Editing a minibinder against 2-amino-3-carboxymuconate-6-semialdehyde decarboxylase

The target is 2-amino-3-carboxymuconate-6-semialdehyde decarboxylase, or possibly one domain of it: MHNWDGRLTKYWMPWLVGMPSETAQAICSVLMGNILLMFPRLRFCFAHGGGAYPIISGRVAHGYKVRPDLCATDCSTSPRELQRQIWTDSLVHDPVALHLLVNTIGKDKIVLGTDYPFPLGELEVGKVVEDYDSFSETDKNQLLWKSAIDMFGLSEESLCSRTF

The starting binder is a 64-residue miniprotein: MSLDDDEDDENMTMREKIEKVADMADRIMDENDLDAIIIIIDPGGKVTFINPGNPKLGSITVRL

Predicted complex (target, then binder):
Amino acid sequence: MHNWDGRLTKYWMPWLVGMPSETAQAICSVLMGNILLMFPRLRFCFAHGGGAYPIISGRVAHGYKVRPDLCATDCSTSPRELQRQIWTDSLVHDPVALHLLVNTIGKDKIVLGTDYPFPLGELEVGKVVEDYDSFSETDKNQLLWKSAIDMFGLSEESLCSRTF
Amino acid sequence: MSLDDDEDDENMTMREKIEKVADMADRIMDENDLDAIIIIIDPGGKVTFINPGNPKLGSITVRL
């Protein structure tokens, strides 16, 4: 990861600020770059719950609407309409952030991720999902198991015999 | 595109880099008769291609 001319050198900010920002840049590039429409066979998955994208998604949609001369040069479909066609993991470390992510990306597009053995990984796999009291048992099952099955085209029988 | 074009890669936008790896994934699909590829985009420019039809074949990792 780049350190942007040393402006991120303290407080582990390349990992805490740089990585989420870079992921949001990648998502915006895929959505506004027409990449999903140009490559309909590809399934794009982004780390860390999409980084900063869920919190800025409203700003992105608004920018697309008010400056189409800058934001709609490559894609005639709003990122608001396309954002449910990408996938992310669940690694957001905060149940309020997870709620935002679910409402931005859709729970059917969120897959369980741990980032193990990295220090920012979830030390108890799926804990943020299991601890979020507003999720039904169906929601927890969707996030812990079924999204991965859907994204990888697997069956539950196949998962019993496989390692990711 | 040349394997020696690192200077050109340094001047590419994020969108152009993503299109480049997406083109690579499409070529892999055509050459291997695959219907889909999962592209995992990690921070730091790591991109992983996974065959959803046969995840046991492992993955291909490239750097943006």
């Amino acid at each position: 990861m780049h350190n942007w001319d040393g402006r991120l050198t303290k407080y582990w900010m390349p990992w805490l600020v740089g990585m989420p920002s870079e992921t949001a840049q990648a998502i915006c590039s895929v959505l506004m770059g027409n990449i999903l429409l140009m490559f309909p066979r590809l399934r794009f998955c982004f780390a860390h719950g999409g980084g900063a994208y869920p919190i800025i998604s409203g700003r992105v949609a608004h920018g697309y609407k008010v400056r189409p001369d800058l934001c709609a040069t490559d894609c005639s479909t709003s990122p608001r309409e396309l954002q449910r066609q990408i996938w992310t993991d669940s690694l957001v470390h905060d149940p309020v952030a997870l709620h935002l992510l679910v409402n931005t990306i859709g729970k059917d597009k969120i897959v369980l991720g741990t980032d193990y053995p990295f220090p920012l990984g979830e030390l108890e796999v799926g804990k943020v999902v299991e601890d979020y009291d507003s999720f039904s048992e169906t929601d927890k099952n969707q996030l812990l198991w079924k999204s991965a099955i859907d994204m990888f085209g697997l069956s539950e029988e196949s998962l019993c015999s496989r390692t990711f | 595109m040349s394997l020696d074009d690192d200077e050109d890669d340094e001047n590419m936008t994020m969108r152009e880099k993503i299109e480049k790896v997406a083109d690579m994934a499409d070529r892999i699909m055509d050459e291997n008769d695959l219907d889909a590829i999962i592209i995992i985009i990690d921070p730091g420019g790591k991109v992983t291609f996974i065959n959803p039809g046969n995840p046991k074949l492992g993955s291909i990792t490239v750097r943006l």

The binder meets its site with a helix and a strand. Its first helix runs from target Gln25 and Ala26, past Val30 and Ile35, to Phe39, Arg41 and Leu42. Its first strand pairs with the target backbone from Arg41 to Cys45, with target Met151 and Phe152 alongside. All structures and binding verdicts here come from computation, not from experiments. Each variant is built on the current lead, the best design up to that point.

Is E19I+A22G+D26G+M29T positive, negative or null for affinity? Strongly negative, the prediction says. Binder Glu19, Ala22 and Asp26 all rest against target Phe39 beforehand, and Asp26 forms a salt bridge with target Arg41. Afterward, binder Ile19 meets target Ile35 and Met38 instead, Gly22 only grazes the target, and Gly26 and Thr29 have no lasting contact. Stripping this patch probably costs binding, and the glycines may also loosen the helix, but the edits cannot be judged separately.

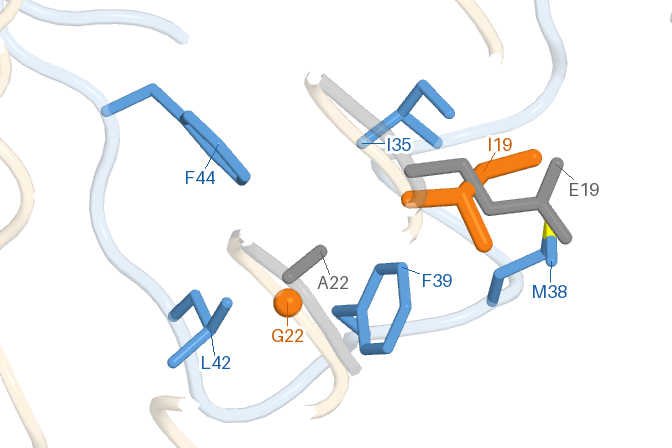
E19I and A22G near target Ile35, Met38 and Phe39, with old side chains in gray, new ones in orange and target residues in blue. Here and below, any dashes link polar atoms that lie close in one sampled model; only those that persist from model to model count as bonds in the text.

What is the effect of I39P+I40V+P52A+K56F on predicted binding? Negative, and heavily so. The variant has no reliable placement on the target. In the current lead, binder Ile39 makes backbone hydrogen bonds with target Arg43 and Cys45. Proline lacks the amide hydrogen that strand pairing needs, so I39P is the natural suspect, although P52A also changes a residue that touches target Phe152.

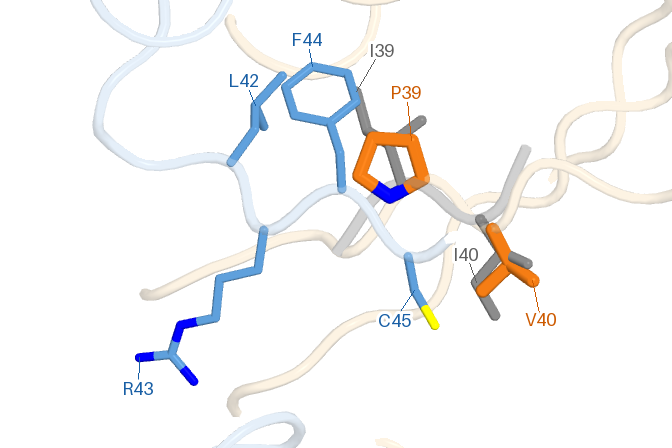
I39P and I40V beside target Leu42, Arg43, Phe44 and Cys45.

P43A: keep or toss, binding-wise? Either, since predicted binding hardly moves. Binder Pro43 touches target Met19 and His48, while Ala43 touches Trp15 and Met19. Nearby, binder Asp42 gains contact with target Ala47, but Ile41 leaves target Phe44 and Gly44 loses its hydrogen bond to target Glu22. The trades seem to cancel, and the starting design remains the current lead.

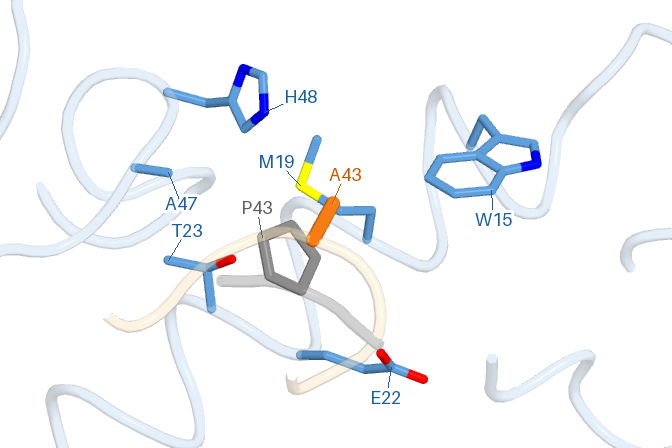
P43A among target Trp15, Met19, Glu22 and His48.

Quick question: does E19P make the binder bind better? No, it is predicted to bind far worse. Binder Glu19 lies against target Phe39, and with proline there, no dependable bound arrangement emerges. Proline interrupts a helix's backbone hydrogen bonding, so the damage plausibly goes beyond that contact to the shape of the helix itself.

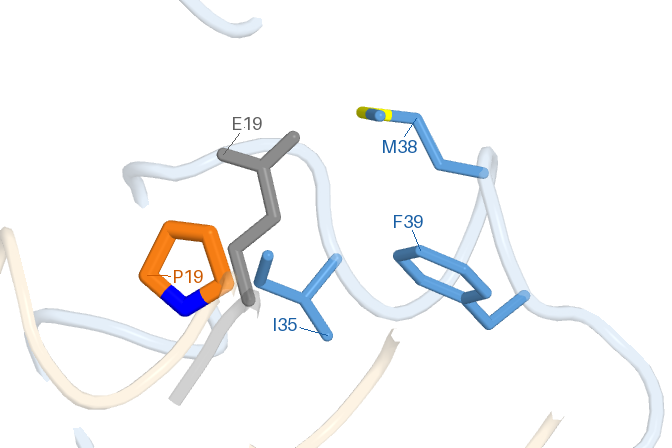
E19P next to target Ile35, Met38 and Phe39.

How does R15S+I18V+I38E+I41Y rate for affinity? Negative by a wide computed margin. Binder Ser15 loses the hydrogen bond that arginine makes to the backbone of target Gly33, Val18 trades target Ala26 for Ser29, and Glu38 gives up target Arg43 despite its complementary charge. Binder Tyr41 leaves target Phe44, reaches Ala26 and adds a backbone bond to Ala47. Binder Glu19 and Asp23 also come away from target Phe39, which suggests a less well seated helix.

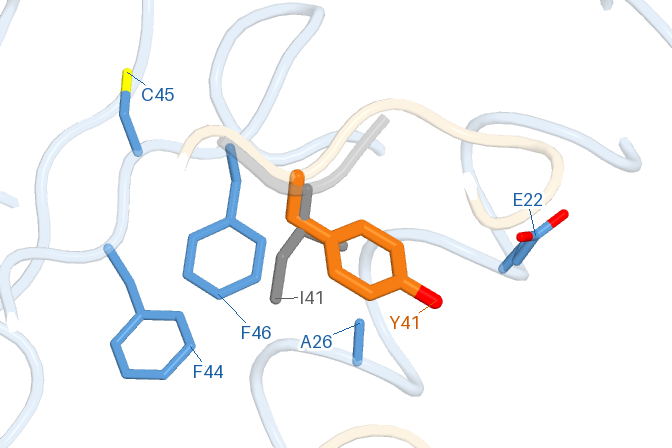
I41Y with target Ala26, Phe44, Cys45 and Phe46.

What does I39V do to binding? Positive: predicted binding improves, and this variant becomes the current lead. Like isoleucine, binder Val39 sits against target Leu42 and Phe44 and pairs with the backbone of Arg43 and Cys45. The contacts therefore don't explain the gain. Valine keeps the branched shape that suits a strand and is a carbon smaller, so it may simply fit more comfortably.

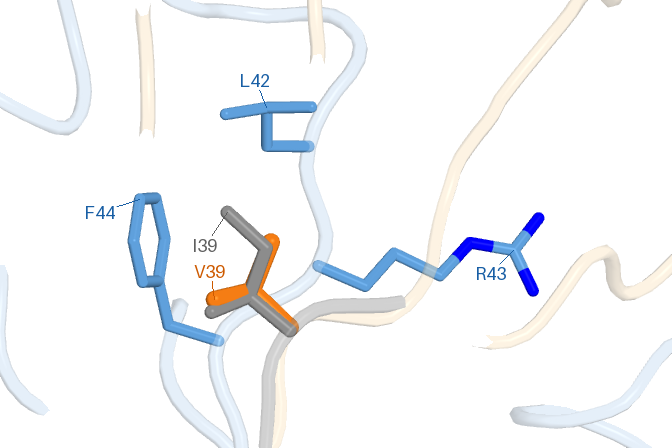
I39V against target Leu42, Arg43 and Phe44.

Keep or toss A22L+D26I+I37Q+I38F? Toss; modelled binding falls sharply. Binder Leu22 now reaches target Leu42 and Phe44 as well as Phe39, and binder Gln37 and Phe38 keep their predecessors' contacts. But binder Ile26 cannot form the salt bridge with target Arg41, and binder Ile18, Ala25 and Ile41 lose target Ile35, Leu42 and Phe44, respectively. The added bulk may be pushing neighbors out of place.

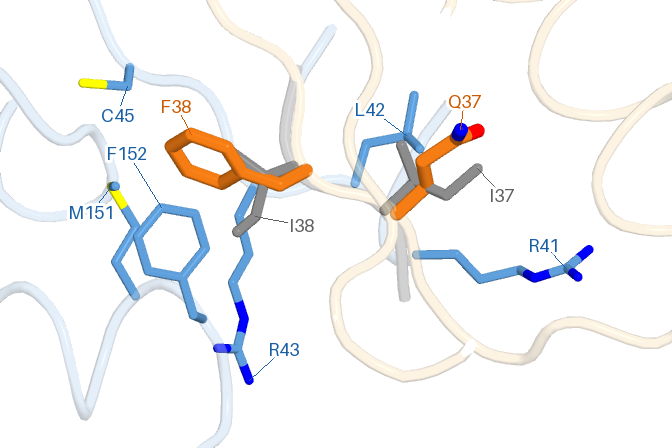
I38F and I37Q near target Arg41, Arg43, Met151 and Phe152.

Does I18L make the binder hold the target better? No, its predicted binding is much worse. Binder Leu18 still touches target Ala26 and Val30 but loses Ile35, and binder Met29 slips off target Leu42. Binder Ile37 picks up that leucine and Ile41 gains a backbone bond to target Ala47, apparently without making up the difference. In this sequence, just moving a side chain's branch point is costly.

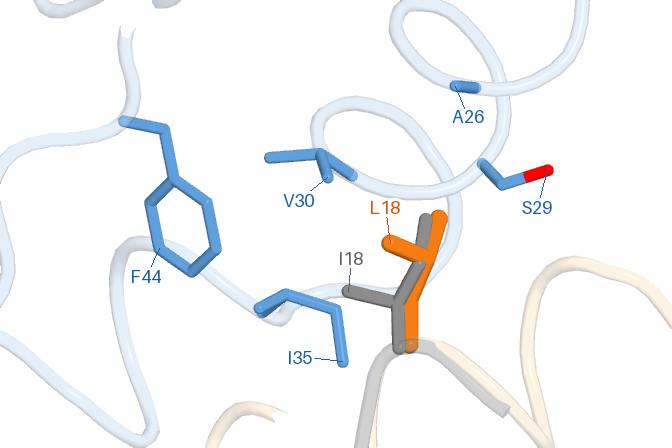
I18L facing target Ala26, Val30 and Ile35.

Positive, negative or null for M14H+M29Q+I50N+P55D? Negative, with a large drop in expected affinity. Binder His14 hydrogen-bonds to target Gln25 but lacks methionine's contact with Ala26 and Ser29. Binder Gln29 keeps target Arg41 and loses Leu42. At target Phe152, binder Asn50 barely reaches the ring and Pro52 lets go as Asn54 moves in, while binder Asp55 stays clear of the target. Exchanging nonpolar packing for polar groups is a likely shared cause.

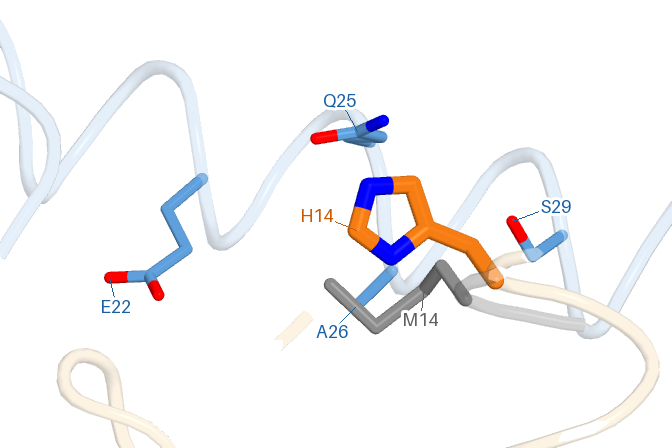
M14H beside target Gln25, Ala26 and Ser29.

What is the verdict on R15N+I18E+E19K+V39M? Negative, and the predicted loss is large. Binder Asn15 bonds to the backbone of target Ser29 in place of Gly33, and Lys19 moves from target Phe39 to Ile35. Binder Met39 keeps valine's contacts, though Ile41 loses target Phe44. Binder Glu18 gains a hydrogen bond to the backbone of target Val30, but it puts a charge on a largely nonpolar surface, which may cost more than that bond returns.

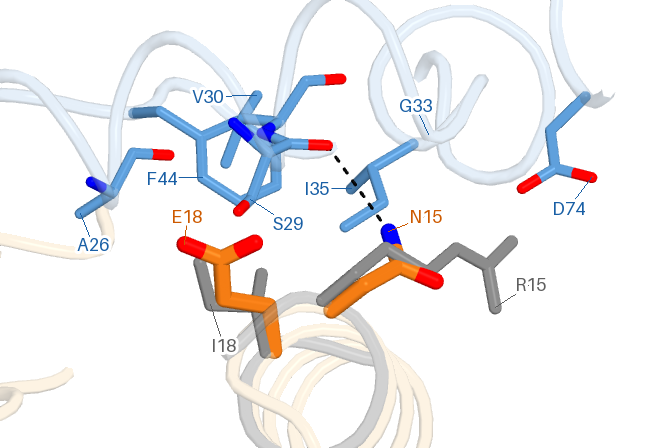
I18E and R15N with target Ser29, Val30, Gly33 and Ile35.

I18L+M29I+P43A+G53A: keep or toss? Keep; predicted binding improves, and these edits join I39V in the current lead. The binder shifts on the target. Its Leu18 again misses target Ile35, Ile29 touches target Arg41 without Leu42, Ala43 meets target Trp15 and Met19, and Ala53 makes no regular contact. Binder Ile37 and Ile41 gain backbone bonds to target Arg41 and Ala47, respectively, and Arg15 gains target Ser29, while Gly44 loses its bond to target Glu22.

Longer strand pairing in the new position may be the benefit, though the bond to target Ala47 has also appeared in losing variants. No single edit earns the credit. I18L alone is harmful and P43A alone is neutral in the backgrounds tried, so an edit's value appears to depend on its company.

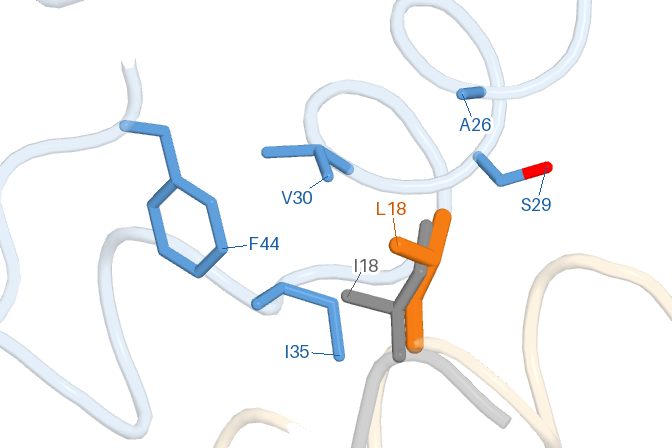
I18L among target Ala26, Ser29, Val30 and Ile35.

Quick question: does L18H+D35N+D42S+A43T help? No, computed binding is far weaker. The binder moves, and its His18 keeps target Ala26 and Val30 while adding a hydrogen bond to Ser29. Binder Ser42 loses aspartate's contact with target Ala47 and hydrogen bond to His48, Thr43 loses target Trp15, and Asn35 stays marginal. The loosened strand end could be responsible, as could a polar ring at binder position 18.

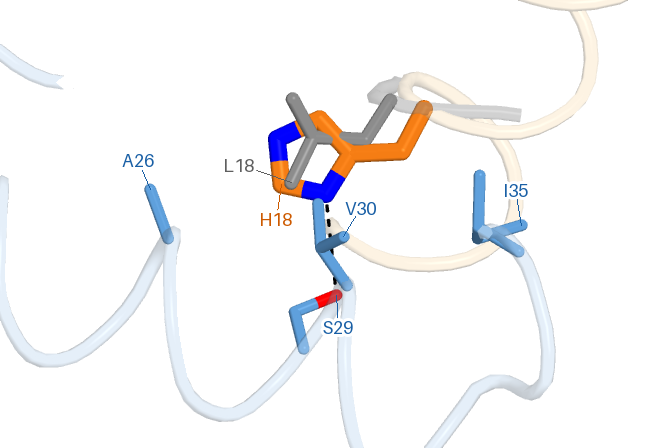
L18H near target Ala26, Ser29 and Val30.

How should A22W+I29Y+I37Y+D42V be rated for affinity? Very negative, by prediction. No trustworthy complex emerges, so only the old contacts offer clues. Binder Ala22 sits against target Phe39, and binder Ile29 and Ile37 both meet target Arg41, where large aromatic rings may not fit together. Binder Val42 also cannot supply aspartate's side-chain hydrogen bonding toward target His48.

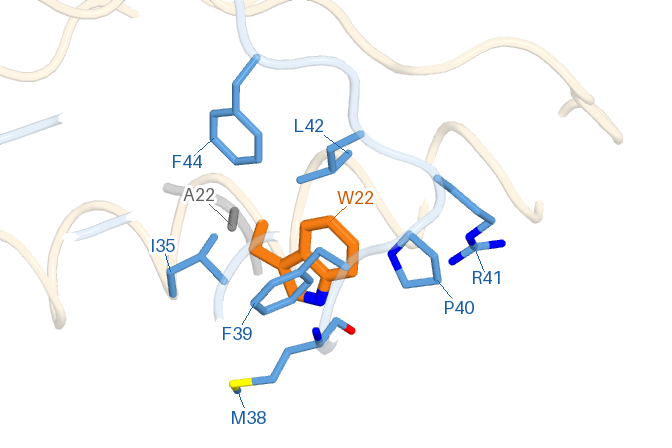
A22W, laid onto the earlier design's pose, with target Ile35, Phe39, Leu42 and Phe44.

What is the effect of M14T? Neutral, as modelled, so the current lead stands. With a shift in the binder's position, its Thr14 keeps target Gln25 and Ser29, loses Ala26 and adds a hydrogen bond to Gln25. That bond may offset the packing given up by the shorter side chain.

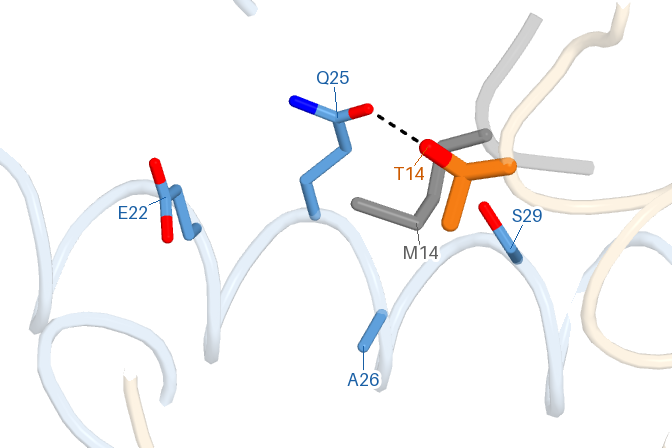
M14T next to target Gln25, Ala26 and Ser29.

Is D23E one to keep or toss? Either; expected binding is about the same, and the edit is not carried forward. Binder Glu23 leans on target Phe39 just as aspartate does, although the binder moves and its Ala43 loses target Trp15. The position seems to accept either length of acidic side chain.

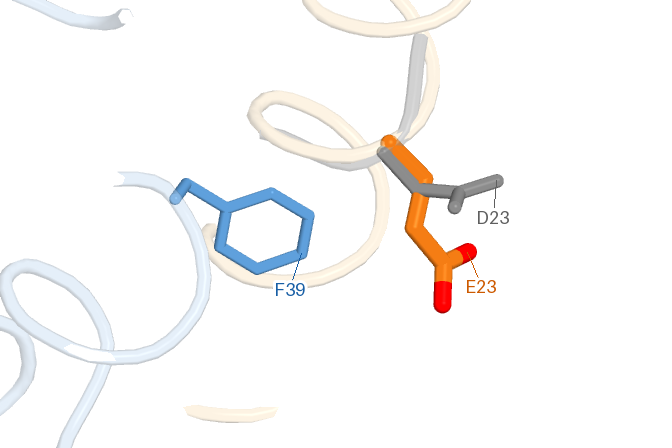
D23E beside target Phe39.

Does D5G make the binder bind better? No, predicted binding stays about level, and the current lead is unchanged. Binder position 5 lies in a loop where neither aspartate nor glycine holds on to the target. The binder's placement changes, but there is no direct interaction here to lose.

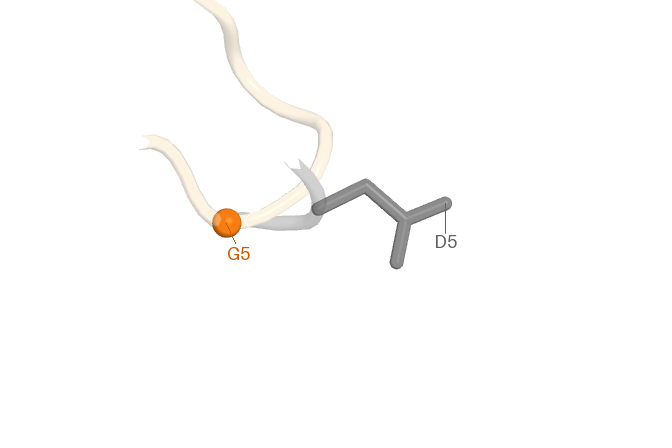
D5G, with no target residue close enough to be drawn.

Is D26P+D35S+D42E+A43Y positive, negative or null? Steeply negative for predicted affinity. The variant finds no convincing way to sit on the target. Binder Pro26 removes the salt bridge with target Arg41 and puts a proline in the helix, a plausible cause. Binder Glu42 and Tyr43 could also crowd target His48 and Met19, while Ser35 replaces a residue that only brushes the target.

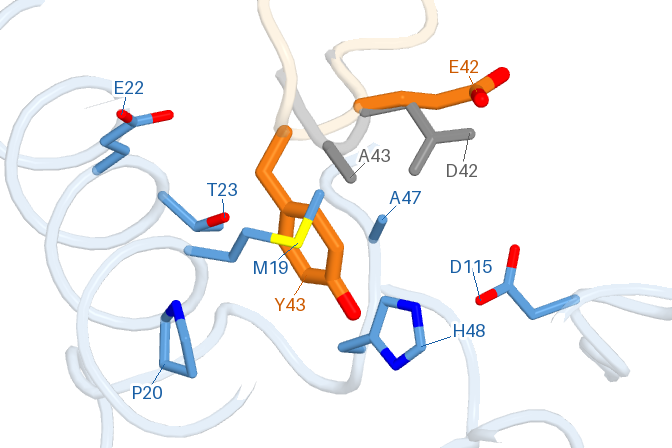
A43Y and D42E near target Met19, Glu22, Ala47 and His48.

How does A36D affect binding? Neutral, according to the prediction, so it is left out. Binder Ala36, in a loop, only skims target Arg41 and Arg43, whereas Asp36 forms a salt bridge with Arg43 as the binder repositions. Charged groups give up favorable contact with water when they pair, which may be why the new bridge brings no net gain.

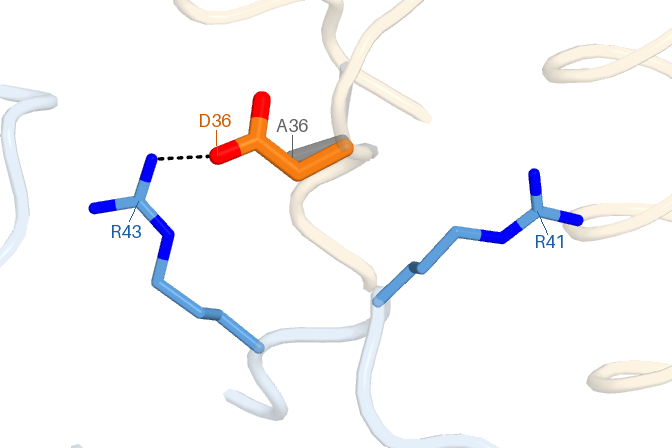
A36D, with the old binder laid onto the new pose, beside target Arg41 and Arg43.

The best design overall carries I18L+M29I+I39V+P43A+G53A. Its interface is confidently modelled, and it is predicted to bind far better than the start.

Its sequence is: MSLDDDEDDENMTMREKLEKVADMADRIIDENDLDAIIVIIDAGGKVTFINPANPKLGSITVRL

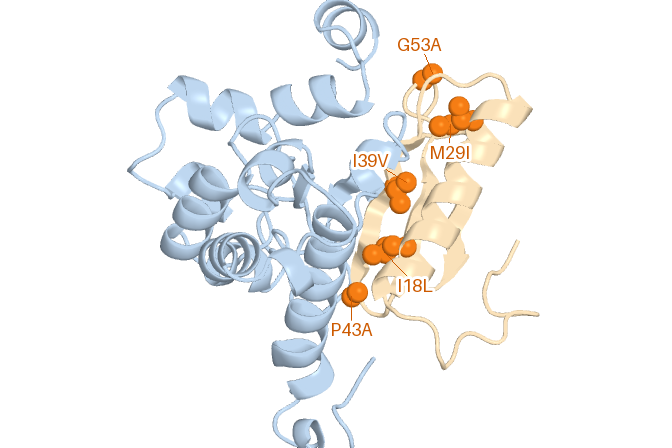
The final complex, with the target in pale blue, the binder in pale orange and side chains that differ from the start as orange spheres.

So what does this target want? The predictions favor a binder strand whose positions 37, 39 and 41 pair with the target backbone from Arg41 to Ala47. Its side chains are nonpolar and moderate in size: binder Val39 on target Leu42 and Phe44, Ile38 on target Met151 and Phe152, and Ile41 on target Phe46. At the strand's end, the best design has binder Asp42 bonding to target His48 and a small residue at 43 against target Met19.

Along the helix, the predictions favor an aliphatic residue at binder position 18 facing target Ala26 and Val30, with the choice of isoleucine or leucine depending on the other edits. They also favor keeping binder Arg15 at target Gly33, a small Ala22 and its acidic neighbors around target Phe39, and binder Asp26 and Asp30 paired with target Arg41. Binder positions 5, 14, 23 and 36 tolerate the edits tried.

The clearest thing to avoid is a new proline within the helix, and probably in the middle of the paired strand. Combined edits also argue against glycines in the helix, bulky residues around target Phe39 and Arg41, and polar side chains at binder position 18. An added hydrogen bond or salt bridge does not by itself promise better predicted binding.